The target is a DUF2793 domain-containing protein from Alphaproteobacteria.

Target sequence: MPERIMPGLGLRAFYDSGQRDWGTSLSEDLRRLSALVQGRATSRTAALPVTGTAGQIAIVPATAGANANALALWDQSPAGVAAWVYLTPEEGWQVWIGDEARHVRFTGGAWVEVPRPGVVLIRTLTATSHTLETVDLGSILETTGSSAVTVTIPPEATVPFEIGTLVNVTQVGAGIATVAAATGVTLNGVTGGSVALDGQWSGAALVKRGADAWVVQGALAGAVT

Starting binder sequence: SNRDRELRQIAKEIFAIIQERLQMLQNFDSDDKEELKAMWREWIQLLQQIIQKLRQYNEVAGFESKETKYNIKRSQETIQQSRRKIASQ

Predicted starting complex, target first:
């Protein structure tokens, strides 16, 4: 039986079926483990240097033409050739990013910031509309544009946020930020309700209090309607 | 043969050692410096067990393949790097 890929870290499992040349697969397994045991990448946005240093790890920028999002390890092969070795990330892989001083986790095809206690994530919104996503949990969403922007709270069937989920919105730009509940969602007891923030630098907290039921509190232009 | 069976069993044991430690080591994170050092020591212990099994494999086989030699050397280098990380905590 040829090798197979084990779930999780993508380790190989060909030792059970009379495999003859298992040493190469062990090398690949040890390489993955060495990169992921407290993995510390230098950057996920800088281009990889042509030549790395021993044990260096980096994430290939998501905008790269080749190997985007790969976890790159500077390593030597058994033939003695030093090169960047690219590992395709799997769901749940976590690494520290040195030039950001934070952890990221591979979730849904992208490296996503991992929240830390006492340090909120700031997410910049430049689009004129945004529907809350799970990655917004525990963050401050900053609306920075000059055009009106709507932040929409989705139905539980679409995004199953936990009760007690908190998302903050701050209007940084001149464009009025409006919080709106999607069809079937209540905001301050109003089904499909919406409310604008009270102007530039106004903020509000969005809290899920029940199934398809949210409250908004903060510097609001008026009552939810 | 008996030798072939013993060699396959040693290889299986190496894989089992890796699988037993995988989840604990990969996802470990802590603000406690002593817990981090303990994790690095567990990682070193895993690599030491792998080296020991590879040497046992060589002894039973009567020779050391290029790949086994590479895996021992790389594991020793990784142990050294990990000890430096413990010392820097």
């Amino acid at each position: 039986m040829p090798e197979r890929i084990m779930p999780g870290l993508g380790l190989r499992a060909f030792y059970d079926s009379g495999q003859r040349d298992w040493g190469t697969s062990l090398s690949e397994d040890l390489r993955r483990l060495s990169a992921l045991v407290q993995g510390r990448a230098t950057s996920r946005t800088a281009a990889l240097p042509v030549t790395g240093t021993a044990g260096q790890i980096a994430i290939v920028p998501a905008t790269a033409g080749a190997n985007a999002n790969a976890l790159a390890l500077w390593d030597q092969s058994p033939a003695g050739v030093a090169a960047w070795v690219y590992l395709t990330p799997e769901e749940g892989w976590q690494v520290w990013i040195g030039d950001e001083a934070r952890h990221v986790r591979f979730t849904g095809g992208a490296w996503v910031e991992v929240p830390r206690p006492g340090v909120v994530l700031i997410r910049t919104l430049t689009a004129t509309s945004h529907t809350l996503e799970t990655v917004d949990l525990g963050s401050i969403l900053e609306t920075t544009g000059s055009s009106a922007v709507t932040v929409t709270i989705p139905p539980e069937a679409t995004v199953p946020f936990e009760i007690g989920t908190l998302v903050n919105v701050t209007q940084v730009g001149a464009g009025i930020a409006t919080v709106a509940a999607a069809t079937g969602v209540t905001l301050n007891g109003v089904t499909g309700g919406s409310v604008a923030l009270d102007g530039q630098w106004s903020g509000a907290a969005l809290v899920k209090r029940g199934a398809d039921a949210w409250v908004v509190q903060g510097a609001l232009a008026g009552a939810v309607t | 043969s008996n030798r072939d069976r013993e060699l396959r069993q040693i290889a299986k044991e190496i894989f089992a050692i890796i699988q037993e430690r995988l989840q604990m080591l990969q996802n470990f994170d802590s603000d406690d410096k002593e817990e981090l050092k303990a994790m690095w020591r567990e990682w070193i212990q895993l690599l030491q067990q792998i080296i020991q099994k590879l040497r046992q494999y060589n002894e039973v086989a009567g020779f050391e393949s290029k790949e086994t030699k590479y895996n021992i050397k790389r594991s020793q280098e990784t142990i050294q790097q990990s000890r430096r990380k413990i010392a820097s905590q």

Every structure and binding outcome described here was computed, not measured.

The first design made two edits to the starting binder, its parent: Gln26Glu in helix 1 and Tyr70Asn in helix 3. Gln26 had rested against target Leu9, while Tyr70 had touched target Ser27, Ser77 and Pro78 and hydrogen-bonded to Arg31 and the Gln76 backbone. The predicted effect on binding was strongly unfavorable. No reliable complex emerged. Asparagine was probably too short to replace the ring, and glutamate put a charge beside a hydrophobic residue, so either edit could have hurt.

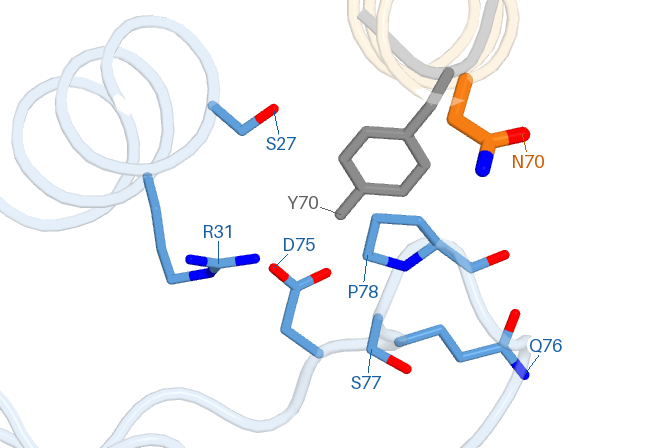
Tyr70Asn overlaid on the parent's pose, with the old side chain gray, the new one orange, and target residues including Ser27, Arg31 and Pro78 blue. In every panel, a dashed line is a polar contact in that particular model; the description keeps to bonds found in a majority of the models.

Next came Leu25Met in helix 1 and Leu47Gln in helix 2. Binder Leu25 had leaned on target Val37, and Leu47 had only grazed target Leu30. Calculations indicated that the pair strongly disfavored complex formation, and the binder's placement became uncertain. A leucine with so little target contact may still help hold the helices together, a job that polar glutamine does poorly.

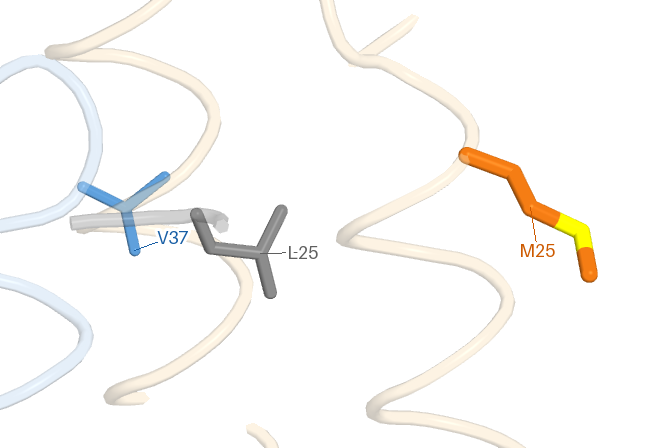
Leu25Met overlaid on the parent's pose, beside target Val37.

Gln19Phe and Gln26Tyr put aromatic rings on helix 1, where Gln19 had brushed target Met6 and Gln26 had met target Leu9. Predicted binding went down relative to the parent. The new contacts could not be assigned, though the rigid rings may have been harder to accommodate than flexible glutamines.

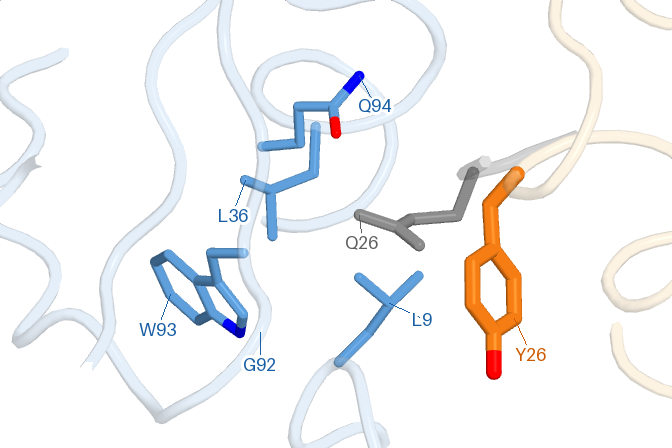
Gln26Tyr near target Leu9, Leu36 and Trp93.

Tyr70Phe and Arg74Met changed neighboring turns of helix 3. Binder Tyr70 had hydrogen-bonded to target Arg31, while Arg74 had formed a salt bridge with target Asp75 and lain close to the like-charged Arg31. In this design, modelled recognition of the target was poorer than in the parent, with no dependable arrangement of the two chains. Phenylalanine keeps the ring but lacks the hydroxyl, so lost hydrogen bonding was a plausible cause, although the edits were not separated.

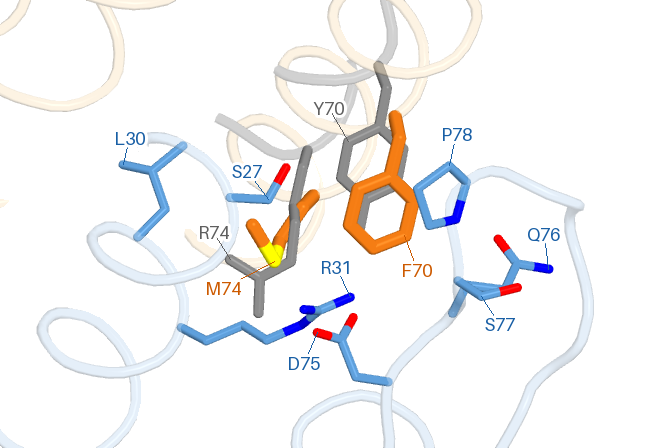
Tyr70Phe and Arg74Met with target Arg31, Asp75 and Gln76.

Another design combined Trp43Val in helix 2 with Asn71Leu in helix 3. Trp43 had covered target Leu33, Ser34 and Val37. Asn71 had touched target Leu26 and hydrogen-bonded to Ser27 and the Gly23 backbone. Predicted affinity fell sharply, and the binder found no clear position. Leucine's side chain cannot make asparagine's hydrogen bonds, which offered one explanation, but this pair could not show what either edit did alone.

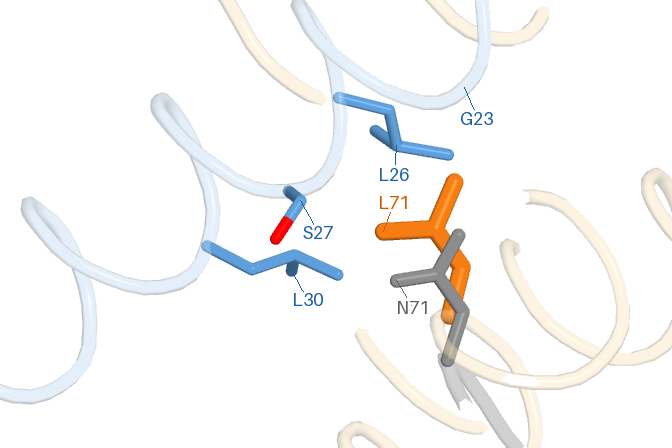
Asn71Leu among target Gly23, Leu26, Ser27 and Leu30.

Leu54Thr and Tyr57Lys altered two helix 2 residues that had pressed against target Trp22. Leu54 had also reached target Leu26, and Tyr57 had hydrogen-bonded to the tryptophan. Checked in silico, the design looked like a major downgrade. It gave no trustworthy complex, probably because a short polar side chain and a charged one made a poor enclosure for the broad tryptophan ring.

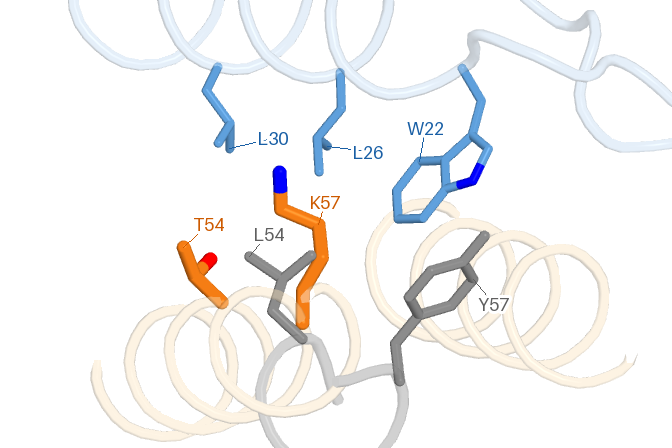
Leu54Thr and Tyr57Lys overlaid on the parent's pose, near target Trp22 and Leu26.

Arg74Glu, made alone, reversed the charge of the binder residue lying by target Arg31 and Asp75. The computed verdict on binding was strongly unfavorable, and the new contacts remained unresolved. Glutamate might have paired with Arg31, but the result suggested that repulsion from Asp75, or the cost of partly burying an acid, mattered more.

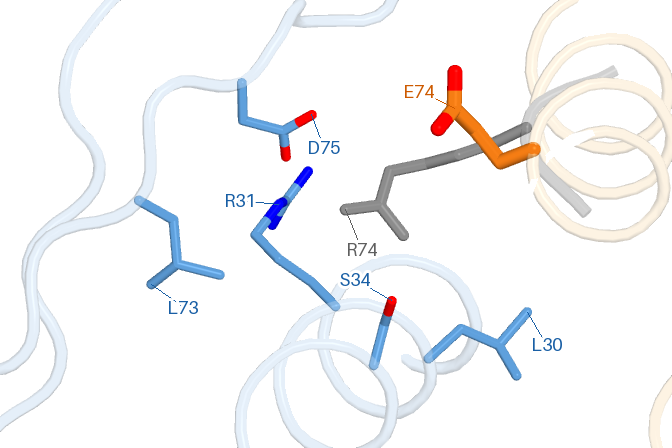
Arg74Glu with target Leu30, Arg31 and Asp75.

Leu25Tyr and Tyr70Glu followed. Binder Leu25 had contacted target Val37, and Tyr70 had spanned target Ser27, Ser77 and Pro78. By calculation, these edits weighed heavily against complex formation. No convincing binding mode remained. Tyrosine may have crowded Val37, while glutamate gave up an aromatic surface and probably brought negative charge near target Asp75.

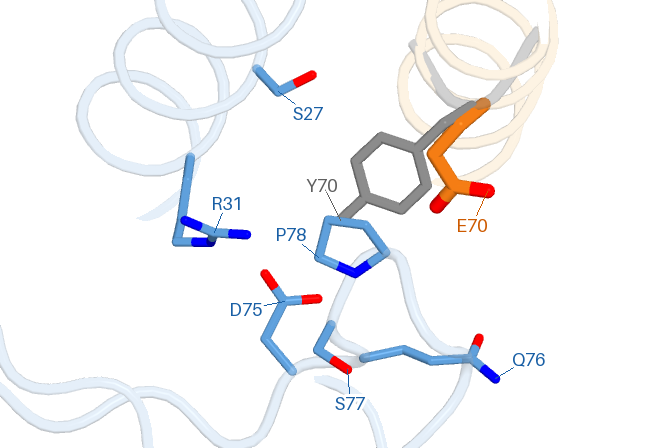
Tyr70Glu near target Ser27, Arg31, Asp75 and Pro78.

Arg74Leu placed an uncharged side chain where the binder's arginine had met target Arg31 and Asp75. Predicted binding was about level with the parent, which was retained. Leu74 settled against target Leu30, and binder Thr78 gained a hydrogen bond to target Ser34. Meanwhile, binder Trp40 lost touch with target Val37, as did Trp43 with target Ser34. The salt bridge thus appeared replaceable, which suggested that glutamate's earlier penalty went beyond simply removing arginine.

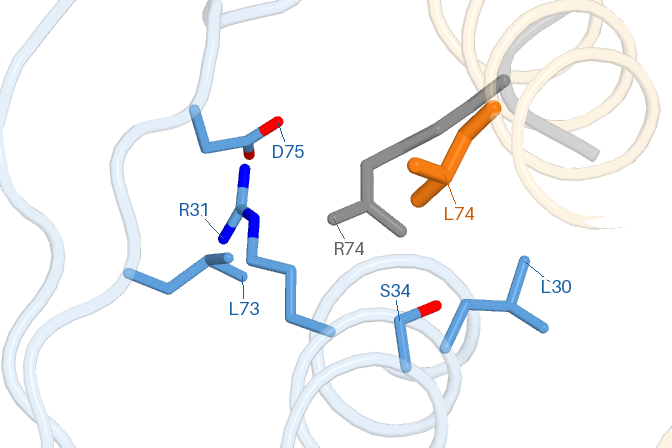
Arg74Leu with target Leu30, Arg31, Ser34 and Asp75.

Asn27Ser in helix 1 was paired with Leu47Ile in helix 2. The old residues had made only glancing contact with target Gly92 and Leu30, respectively. Predicted recognition was far poorer than in the parent, and the binder could not be placed reliably. Such light contacts did not explain the loss. Both designs that changed Leu47 had fared badly, hinting at a role in the binder's fold, but each carried a second edit.

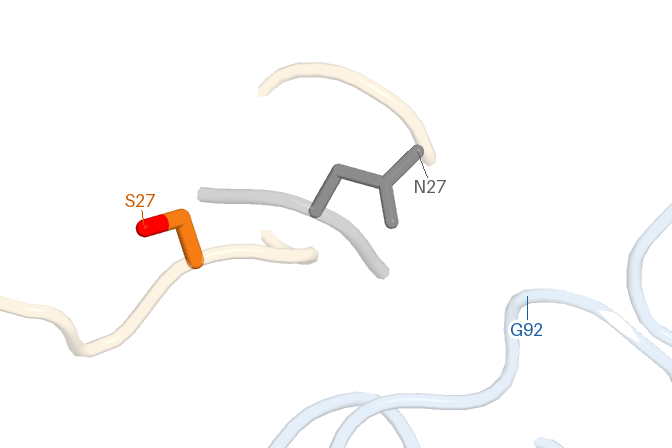
Asn27Ser beside target Gly92.

Asn71Gln added one methylene to the binder side chain that had hydrogen-bonded to target Ser27 and the Gly23 backbone. Expected affinity dropped steeply, leaving no well-defined complex. Because the amide group was preserved, geometry was the likely cause. Hydrogen bonds depend on distance and angle, and a helical backbone can do little to accommodate a longer partner.

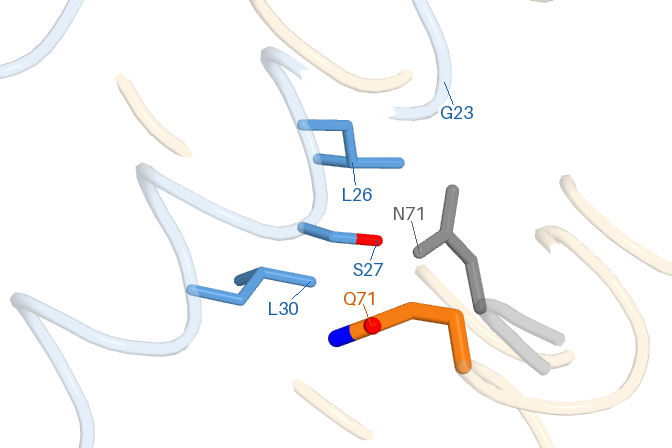
Asn71Gln among target Gly23, Leu26, Ser27 and Leu30.

The next design joined Gln26Leu in helix 1 to Thr68Asn in helix 3. Gln26 had lain against target Leu9, whereas Thr68 had made no consistent target contact. In silico, this looked like an upgrade, and it became the parent. Binder Leu26 kept the Leu9 contact, and Asn68 reached target Trp22. Leucine plausibly suited its hydrophobic neighbor better, and asparagine may have helped enclose the tryptophan, but neither could take sole credit. Among other shifts, binder Asn71 gained a hydrogen bond to the target's Ser27 backbone, while Tyr70 met target Asp75 and lost its bond to Gln76.

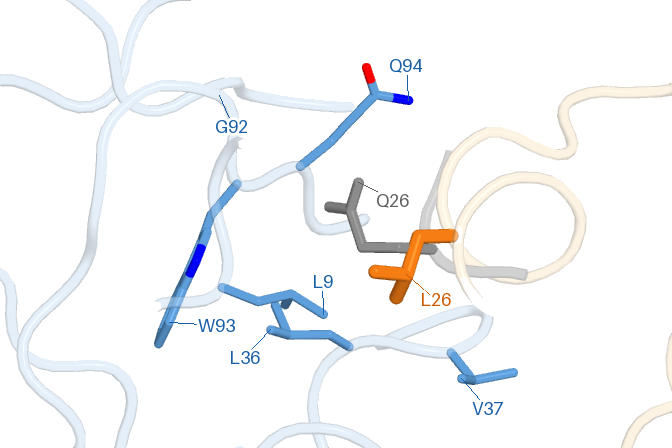
Gln26Leu near target Leu9, Leu36, Val37 and Trp93.

On this parent, Ile14Leu and Phe15Leu changed adjacent helix 1 residues. Both had touched target Trp22 and Leu26, and Phe15 had also reached target Phe14 and Ser25. The predicted effect on binding was highly unfavorable, with no credible placement of the binder. Both positions stayed hydrophobic, so the patch probably depended on shape, whether isoleucine's branching, phenylalanine's broad ring or both.

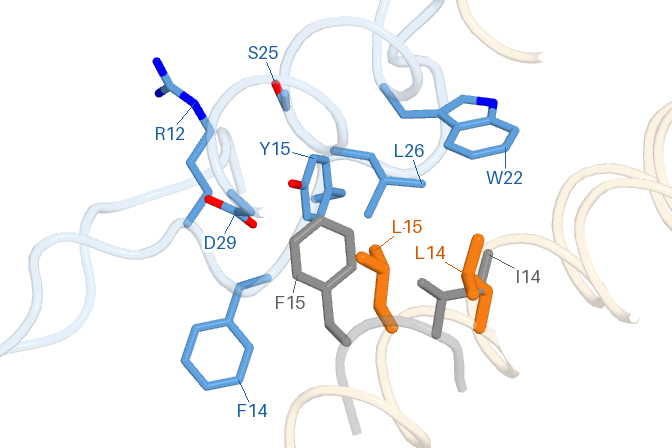
Ile14Leu and Phe15Leu with target Phe14, Trp22, Ser25 and Leu26.

Arg8Asn and Arg21Ala removed two positive charges from helix 1. Arg8 had touched target Ser17, while Arg21 had no regular partner on the target. Calculations indicated that the edits favored complex formation, and both were carried forward. Neither new residue made a lasting target contact. Elsewhere, binder Ile18 gained target Leu26, and binder Lys66 and Glu67 reached target Pro78, while some contacts with target Met6 and Gln38 disappeared. The benefit may have come indirectly, through altered charge or seating, but the contacts did not establish a cause.

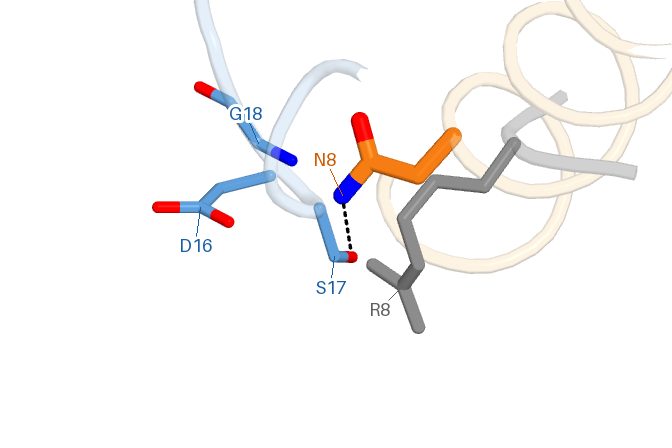
Arg8Asn beside target Asp16, Ser17 and Gly18.

Asn68Ser and Tyr70His shortened two helix 3 side chains. Asn68 had touched target Trp22, and Tyr70 had lain against target Ser27 and Pro78 while hydrogen-bonding to Arg31 and Asp75. Modelled binding fell far below the parent's, and no new contacts could be trusted. Histidine is aromatic and polar but probably lacked tyrosine's reach, and serine may have fallen short of Trp22.

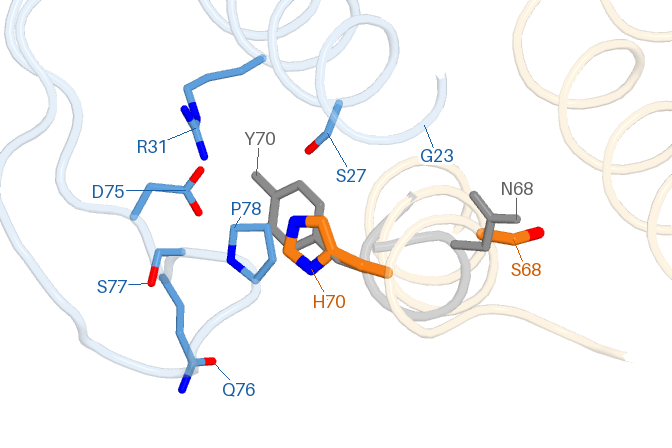
Asn68Ser and Tyr70His with target Gly23, Ser27, Arg31 and Asp75.

Farther along helix 3 came Ser75Trp and Gln81Leu. Ser75 had skimmed target Leu30, and Gln81 had hydrogen-bonded to target Ser34. Computed recognition of the target was much poorer than in the parent. The complex was poorly defined, perhaps because tryptophan overfilled a small space, or because leucine removed a polar partner from Ser34.

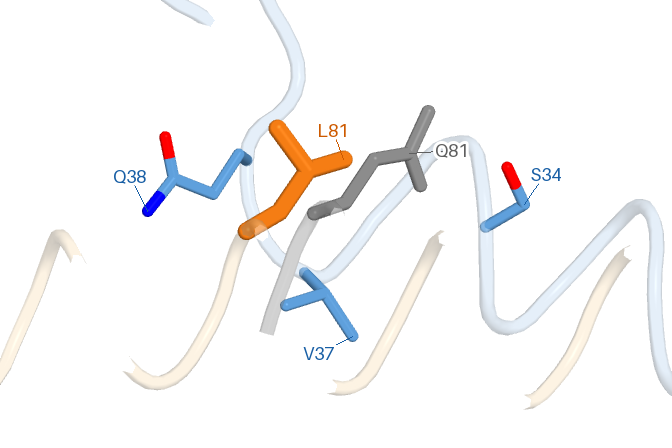
Gln81Leu near target Ser34, Val37 and Gln38.

Trp43Val was then made alone, shrinking a helix 2 residue that had rested on target Leu33 and Val37. Predicted affinity rose, and the edit was kept. Val43 itself had no steady hold on the target, but binder Ala21 and Leu47 now met target Leu33, and binder Lys85 hydrogen-bonded to the target's Gln38 backbone. Binder Phe15 and Arg74 lost packing against target Phe14 and Ser34, respectively. Removing the bulky ring may have let the surrounding helices sit closer. This also pointed to Asn71Leu as the likelier problem in the earlier pairing, although the parent had since changed.

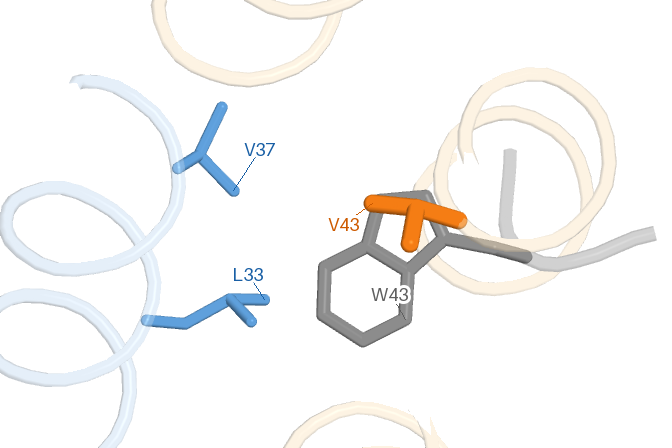
Trp43Val beside target Leu33 and Val37.

That design was the best overall and was predicted to bind far better than the start. It carried Arg8Asn, Arg21Ala, Gln26Leu, Trp43Val and Thr68Asn.

Final binder sequence: SNRDRELNQIAKEIFAIIQEALQMLLNFDSDDKEELKAMWREVIQLLQQIIQKLRQYNEVAGFESKENKYNIKRSQETIQQSRRKIASQ

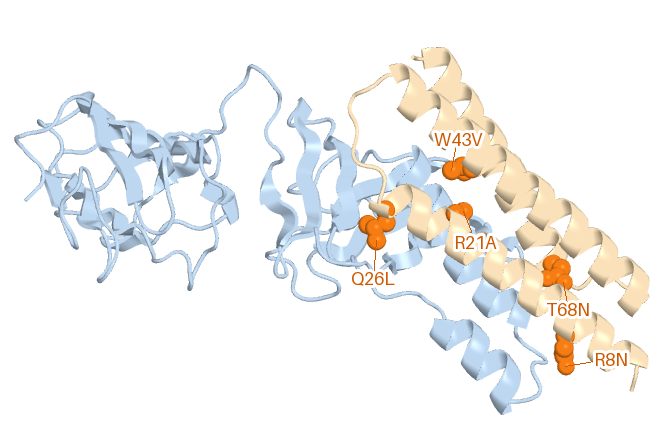
The final complex, with the target pale blue, the binder pale orange and the side chains that differ from the start as orange spheres.

The predictions favored a binder that laid well-fitted hydrophobic side chains along the target's helical surface from Trp22 to Val37. Binder Ala11, Ile14, Phe15, Leu54 and Tyr57 surrounded target Trp22, joined by the polar Asn68. Binder Ile18, Ala21, Leu22, Leu47 and Thr78 gathered around target Leu33, and binder Leu25 and Trp40 covered target Val37. Valine was preferred to tryptophan at binder position 43, whereas the other retained edits, including leucine at 26, were supported only in pairs.

They also favored precisely placed polar groups on helix 3: asparagine at 71 for target Gly23 and Ser27, tyrosine at 70 for target Arg31 and Asp75, and probably glutamine at 81 for target Ser34. Binder position 74 accepted arginine or leucine. The clearest changes to avoid were glutamate at 74 and a longer amide at 71. Paired edits argued, less directly, against replacing binder Tyr70, Leu25 or Leu47, adding bulk at 75, or swapping out the large hydrophobic side chains around target Trp22.